# Designing a minibinder against a DnaA-related protein

How can a small protein grip a surface that mixes greasy side chains, charged groups and exposed backbone? Nonpolar atoms benefit from burial, while polar ones need new partners when they lose their water. This site on a DnaA-related protein from Gammaproteobacteria poses that problem for a 75-residue minibinder.

Target sequence: MIDQLPLRVQLREETTFANFYGGNNITLLKALNELLEGKGESFIYLWGEPSVGRTHLLQACCHTMNNRSLEAMYLPLKTPQLAPSILQGLESKPLICIDDIDAVLSQPDWEEALLHFYNRVRESQVKLVIAGNYVPPQLNCQLADLRSRLSWGLVFQVIGLTDAEKIKALQMRAHDRGFELSDEVGQFLLRHYPRDMSALFNLLDKLDQASLIAQRKLTVPFVKEVLNISLPTSGKD

Starting binder: SRKYPLPHAINKNGQRLFMEAEVDGDDDDDDDDVPVTITARVFGTDESYEVKFTLGEVNAMTITELRDAVLARIQ

Folding the sequences together gives this model.
Amino acid sequence: MIDQLPLRVQLREETTFANFYGGNNITLLKALNELLEGKGESFIYLWGEPSVGRTHLLQACCHTMNNRSLEAMYLPLKTPQLAPSILQGLESKPLICIDDIDAVLSQPDWEEALLHFYNRVRESQVKLVIAGNYVPPQLNCQLADLRSRLSWGLVFQVIGLTDAEKIKALQMRAHDRGFELSDEVGQFLLRHYPRDMSALFNLLDKLDQASLIAQRKLTVPFVKEVLNISLPTSGKD
Amino acid sequence: SRKYPLPHAINKNGQRLFMEAEVDGDDDDDDDDVPVTITARVFGTDESYEVKFTLGEVNAMTITELRDAVLARIQ
Repeated sequence: MIDQLPLRVQLREETTFANFYGGNNITLLKALNELLEGKGESFIYLWGEPSVGRTHLLQACCHTMNNRSLEAMYLPLKTPQLAPSILQGLESKPLICIDDIDAVLSQPDWEEALLHFYNRVRESQVKLVIAGNYVPPQLNCQLADLRSRLSWGLVFQVIGLTDAEKIKALQMRAHDRGFELSDEVGQFLLRHYPRDMSALFNLLDKLDQASLIAQRKLTVPFVKEVLNISLPTSGKD
Repeated sequence: SRKYPLPHAINKNGQRLFMEAEVDGDDDDDDDDVPVTITARVFGTDESYEVKFTLGEVNAMTITELRDAVLARIQ
């Protein structure tokens, strides 16, 4: 109830650090862990293209705090109908994670509210993690002071996984759950479901359950049946 | 050798540095004397710097402390 956002902004269950394939982000994961343990910098800005794992990392930070019985706020700024006033009082929380900062940049009331919020957070012991699409100089941010603030802590690029790394991550997840995912099925999933890794892991969990219920091998035809995907026809043409 | 991205840094001239650590050795090497070379490239230019550490020095620091130590040695 307290500080509730619309239901669709709730934390996803699967977006934990345990479910994040580190790849080339190991030093970022170390920095996030240090922040959550109260070591080093209290502010990290993450940037990268959509679906590289930014949302997963922000929500993983929140899950970690919640598991320690500490309050955390996850605030996706793409959420419709949010007003800048949502930022008031958040500096009383041990952790604040702001996602999709690009969605509100170039709006004067939002930029001013974010700048004032940042200044209040820096005067407290609050931990702040913010995610955006671009390194701070390239953000469509009109207030120079706000753009500068985003660089005051650690600035990390989130490195996306290659398709081969995504397939490997899915195969490792399947093996951990006790089944095998062939290269063929992995490639099929990536071609038809080009989503972030947490969405792909959730899909894999669904396929596992469907396979168990149907007592059928996890093949491309079976996956198509479960996901209701029509095969591309090779036809006589 | 292995390469690890590091957080960006801002030098005293306001320039953004893209940083990467390279550890010379096997993944299982625990020797504190293993060399670590950190390359810092100035964003938007061909200018770069190298700073040398040992693995023992790097492991004794947080990521924030390492960034600040690199800046101190460059500046």

All structures and binding outcomes here are computed, and nothing is measured. Each round makes one replacement in the binder and compares the result with the current lead, initially the starting design.

## Round 1: Pro7Arg

Binder Pro7 sits in a loop against target Leu154 and Phe156. What does arginine do here?

Prediction: The replacement is predicted to weaken binding greatly. No reliable bound arrangement emerges, perhaps because a flexible, charged chain cannot stand in for a compact ring on this nonpolar patch.

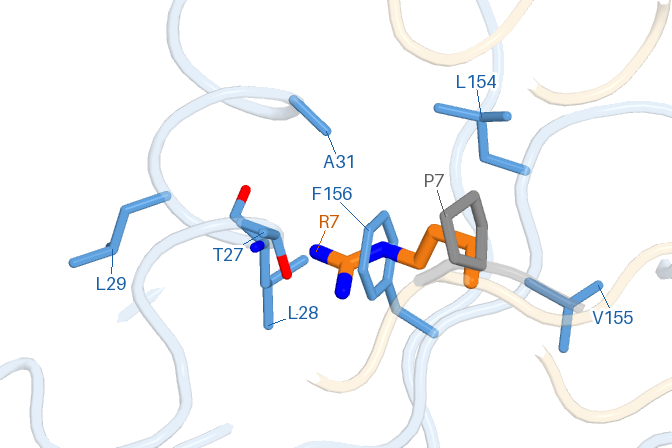
Pro7Arg, overlaid on the earlier design's pose near target Leu154 and Phe156, with the old side chain gray, the new one orange and target residues blue. Only one of the repeated predictions is pictured each time, with dashes for its possible hydrogen bonds; only those that persist from model to model count as bonds in the text.

## Round 2: Pro7Phe

Can phenylalanine take over binder Pro7's contacts with target Leu154 and Phe156?

Prediction: Binding is predicted to weaken sharply. The binder's placement becomes uncertain, suggesting that hydrophobicity alone is not enough.

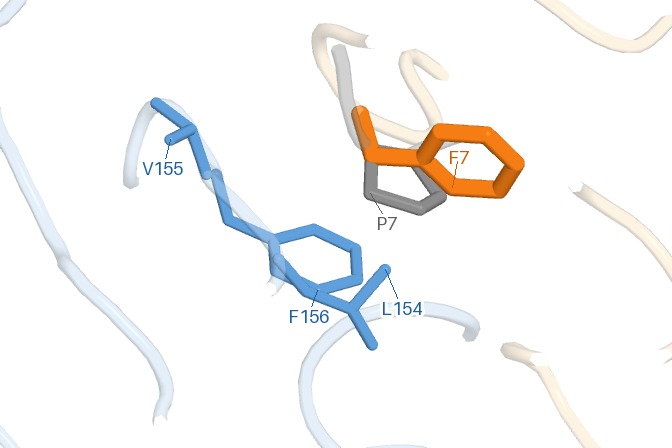
Pro7Phe beside target Leu154, Val155 and Phe156.

## Round 3: Leu6Tyr

Binder loop residue Leu6 rests on target Thr27. How does tyrosine fare?

Prediction: Tyrosine is predicted to weaken binding substantially. The complex cannot be modelled with confidence; the rigid ring may suit this loop poorly.

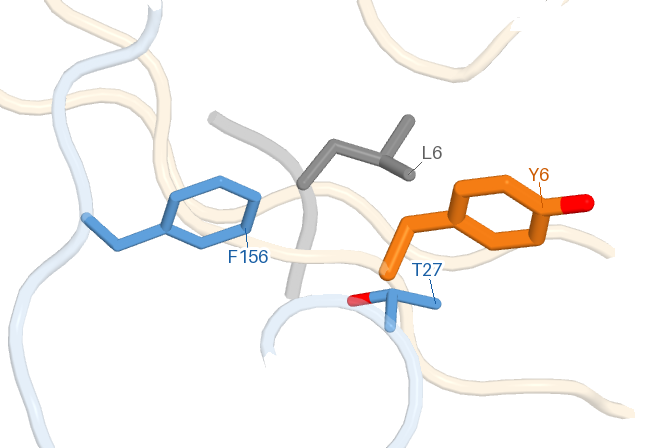
Leu6Tyr near target Thr27 and Phe156.

## Round 4: Pro7Ile

What if isoleucine replaces binder Pro7 against target Leu154 and Phe156?

Prediction: Much weaker binding is predicted, with no dependable pose. Isoleucine is nonpolar but lacks the ring that restrains proline's backbone and probably shapes the loop.

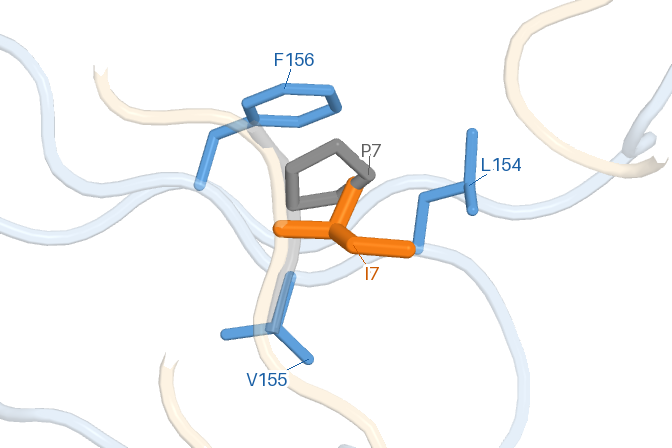
Pro7Ile with target Leu154, Val155 and Phe156.

## Round 5: Thr64Trp

Thr64, in the binder's second helix, hydrogen-bonds to the backbone of target Glu41. What happens with tryptophan?

Prediction: This is predicted to weaken binding. The binding geometry is left unresolved, plausibly because a bulky ring displaces a small hydrogen-bonding group.

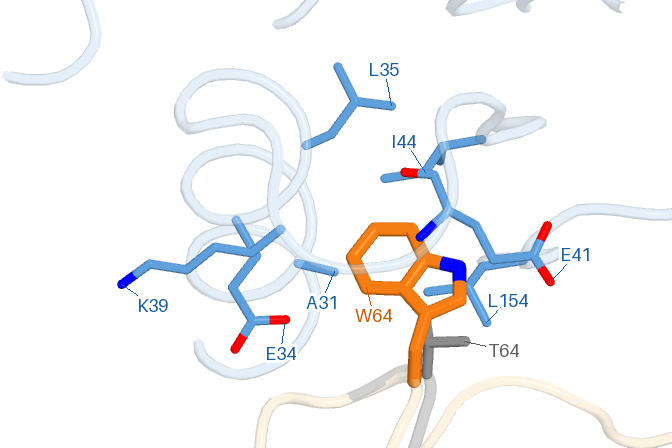
Thr64Trp among target Glu34, Leu35, Glu41 and Leu154.

## Round 6: His8Glu

Binder loop residue His8 touches target Trp47, Val135 and Val155, and pairs its backbone with that of Val155. What does glutamate change?

Prediction: Glutamate is predicted to strengthen binding and joins the current lead. Of those contacts, it keeps only the ones with target Val155. Binder Thr62 now meets target Gly40 and binder Ile63 meets target Leu154, while binder Arg16 loses its hydrogen bond to target Ser151. The negative charge or a small repositioning may be responsible.

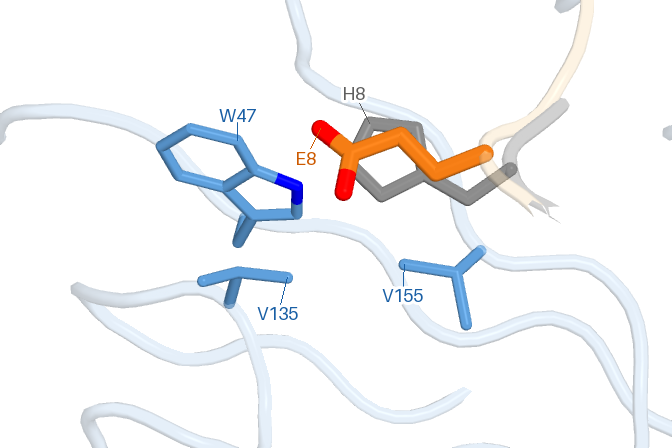
His8Glu beside target Trp47, Val135 and Val155.

## Round 7: Arg16Leu

Arg16, on the binder's third strand, lies against target Val135. Does leucine suit the spot?

Prediction: Binding is predicted to weaken. Leucine still touches target Val135, and binder Glu8 and Phe18 gain contact with target Trp47, but the backbone of binder Met61 loses its hydrogen bond to target Lys30. These mixed changes offer no clear explanation.

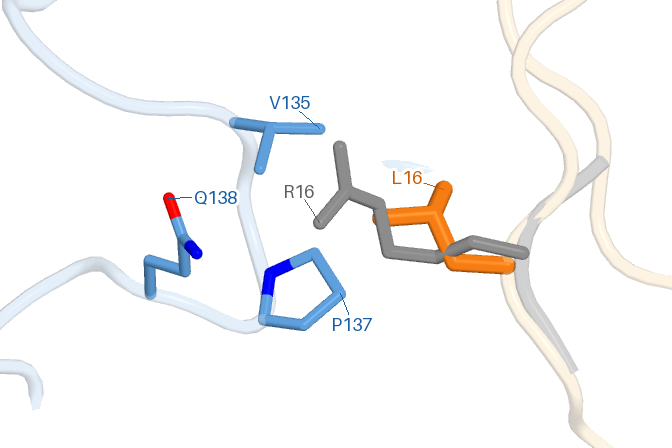
Arg16Leu near target Val135, Pro137 and Gln138.

## Round 8: Pro5Gln

Pro5, on the binder's first strand, hydrogen-bonds through its backbone to target Thr27. What follows from glutamine?

Prediction: The replacement is predicted to strengthen binding and is carried forward. Gln5 keeps that bond, adds another to the backbone of target Gln157 and leans on target Ile159. Its reach and amide tip likely let it engage more of the target.

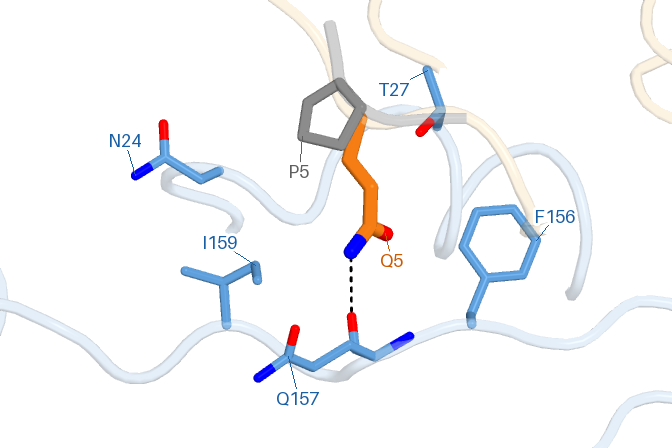
Pro5Gln with target Thr27, Gln157 and Ile159.

## Round 9: Pro7Leu

In the updated lead, binder Pro7 still contacts target Leu154 and Phe156. Can leucine serve?

Prediction: Leucine is predicted to weaken binding severely. No trustworthy pose results, again pointing to a need for proline's shape.

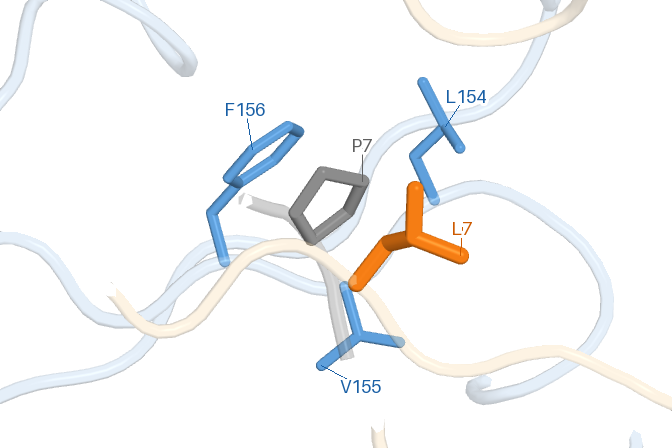
Pro7Leu beside target Leu154, Val155 and Phe156.

## Round 10: Tyr4His

Tyr4, on the binder's first strand, only grazes target Ile26 and Thr27. Does histidine make a difference?

Prediction: It is predicted to weaken binding greatly. His4 just brushes target Thr27, and such faint contacts do not explain so large an effect.

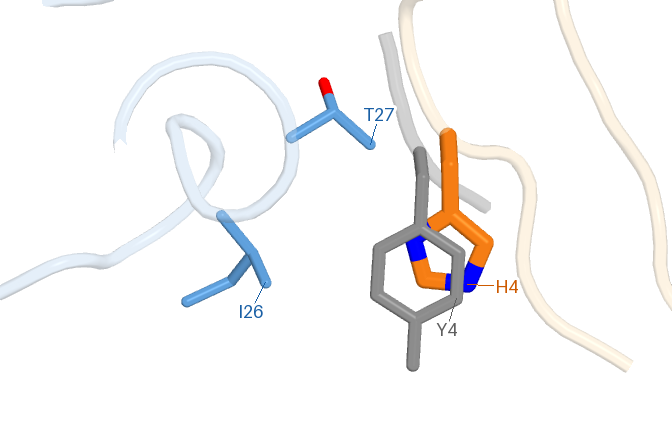
Tyr4His near target Ile26 and Thr27.

## Round 11: Arg16Tyr

What if tyrosine takes the place of binder Arg16 against target Val135?

Prediction: Binding is predicted to strengthen, and this becomes the current lead. Tyr16 covers target Val135 and Pro137. Binder Glu8 now touches and hydrogen-bonds to target Trp47, and binder Gln5 reaches target Phe156. A broad ring probably spans the nonpolar patch better than arginine or leucine.

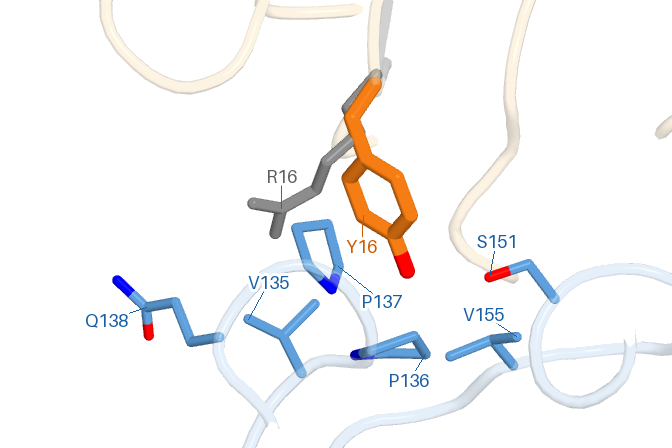
Arg16Tyr with target Val135, Pro137 and Ser151.

## Round 12: Glu8Lys

Binder Glu8 contacts target Trp47 and Val155, hydrogen-bonding to both. What does reversing its charge do?

Prediction: Lysine is predicted to weaken binding sharply. The backbone bond and packing with target Val155 survive, but contact with Trp47 disappears. One likely cause is that lysine's side chain cannot accept a hydrogen bond from the indole NH.

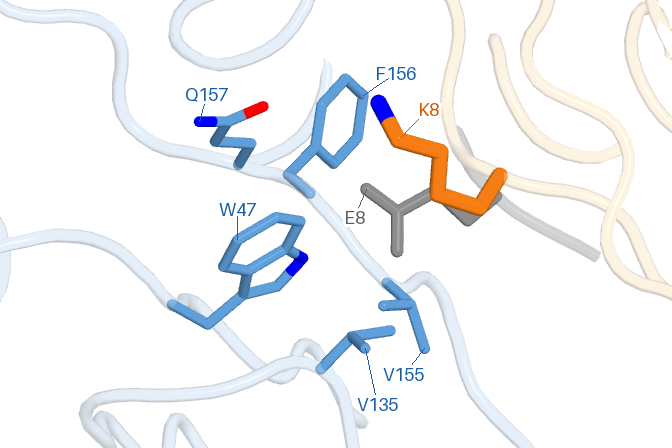
Glu8Lys beside target Trp47 and Val155.

## Round 13: Glu8Ile

Could nonpolar isoleucine replace binder Glu8 against target Trp47 and Val155?

Prediction: Far weaker binding is expected. Ile8 holds target Val155 but loses Trp47, and binder Tyr16 trades target Val135 for a hydrogen bond to Ser151. The missing acceptor may again matter.

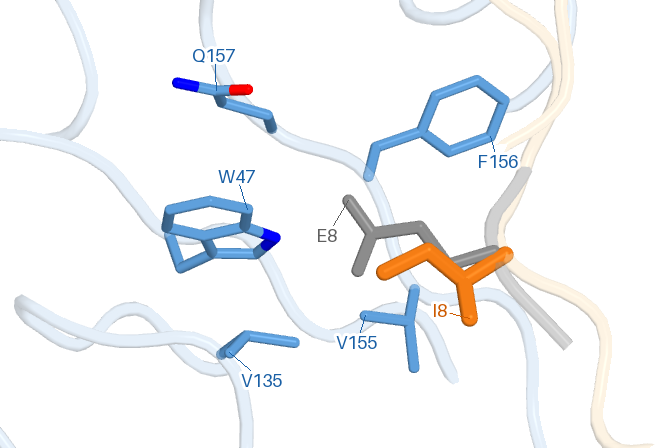
Glu8Ile near target Trp47, Val135 and Val155.

## Round 14: Arg67Gln

Arg67, in the binder's second helix, forms a salt bridge with target Glu41, hydrogen-bonds to the backbone of target Gly153 and rests on target Leu154. How does glutamine compare?

Prediction: Glutamine is predicted to weaken binding greatly. It makes no lasting target contact, and binder Thr62 and Ile63 let go of target Glu34. It presumably lacks the reach and charge to anchor this helix.

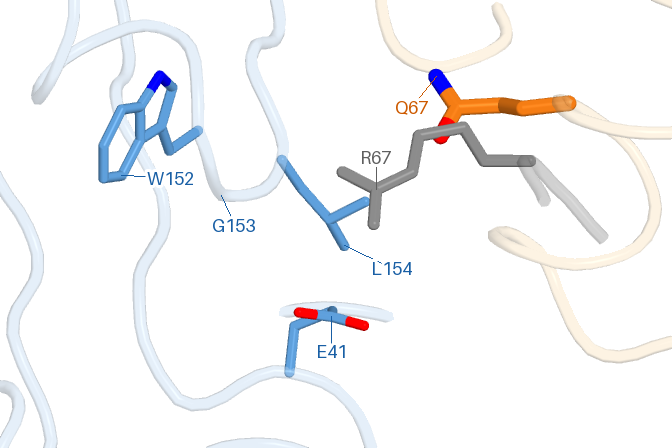
Arg67Gln with target Glu41, Gly153 and Leu154.

## Round 15: Arg67Ser

What about little serine, where binder Arg67 engages target Glu41, Gly153 and Leu154?

Prediction: Binding is again predicted to weaken steeply. Serine finds no steady partner, and binder Ile63 loses target Glu34 and Phe156, suggesting that arginine also supports neighboring contacts.

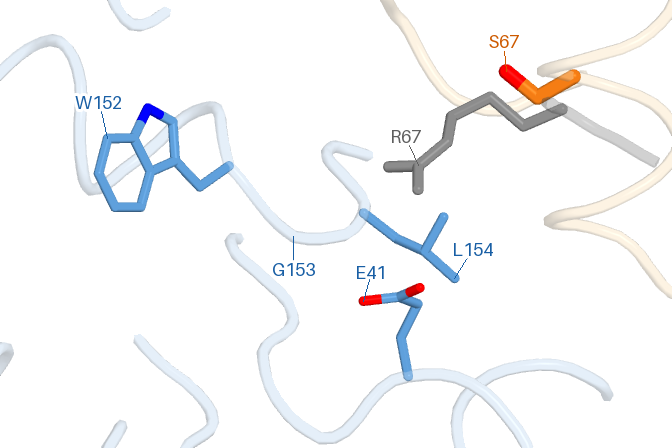
Arg67Ser near target Glu41, Gly153 and Leu154.

## Round 16: Leu6Tyr

Binder Leu6 now only skims target Thr27 and Phe156. How does tyrosine behave in this setting?

Prediction: It is predicted to weaken binding substantially. Yet Tyr6 settles against target Thr27, and binder Met61 regains its backbone bond to target Lys30. The contacts leave the result unexplained, though loop strain would fit both attempts.

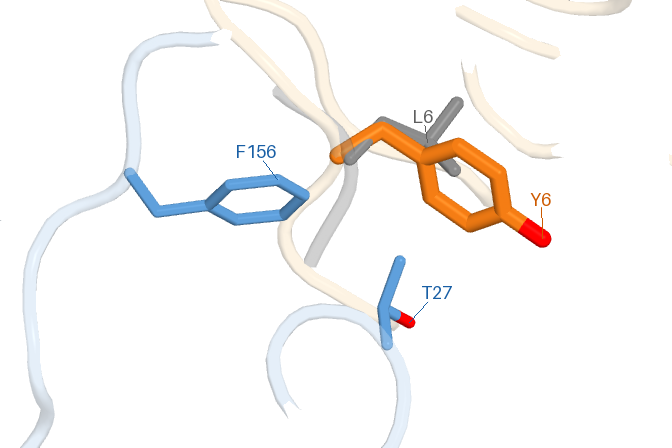
Leu6Tyr beside target Thr27 and Phe156.

## Round 17: Glu8Gln

Binder Glu8 hydrogen-bonds to target Trp47 and the backbone of Val155. What happens with its neutral counterpart?

Prediction: Glutamine is predicted to weaken binding, though less than lysine or isoleucine. Both bonds and the local packing persist, while binder Ile63 loses target Thr27. The negative charge itself appears to contribute, although no salt bridge explains why.

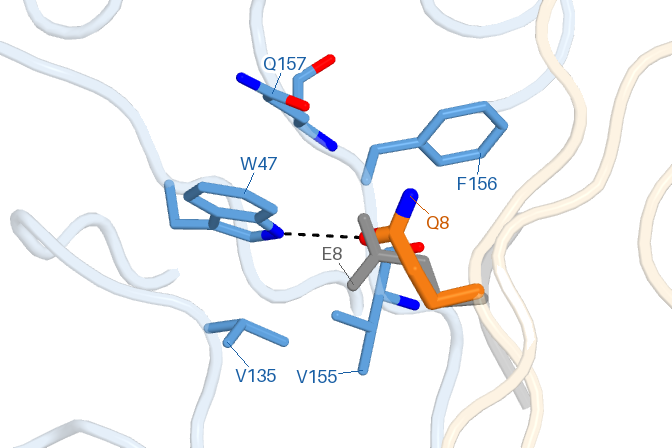
Glu8Gln with target Trp47 and Val155.

## The resulting design

The best design combines Pro5Gln, His8Glu and Arg16Tyr. Its interface is modelled with confidence, and it is predicted to bind far more strongly than the starting binder.

Final binder: SRKYQLPEAINKNGQYLFMEAEVDGDDDDDDDDVPVTITARVFGTDESYEVKFTLGEVNAMTITELRDAVLARIQ

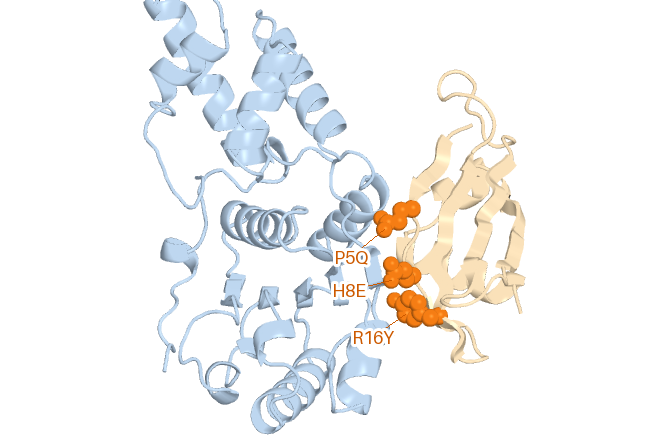
The final complex, with the target pale blue, the binder pale orange and the replaced side chains as orange spheres.

## What does this target want from a binder?

The predictions favor a nonpolar center, with binder Pro7 and Ile63 on target Leu154 and Phe156, and a broad ring, binder Tyr16, over target Val135 and Pro137.

Around these they favor well-matched polar groups. Binder Gln5 reaches the backbone of target Gln157, and acidic binder Glu8 bonds to target Trp47 while pairing backbones with Val155. Binder Thr64 and the long, positive Arg67 hold target Glu41.

They argue against replacing binder Pro7, even with the hydrophobic residues tried, removing the charge from Glu8 or Arg67, and putting large rings at binder positions 6 or 64. They also prefer tyrosine to histidine at binder position 4, a reminder that a residue with little target contact is not necessarily free to change.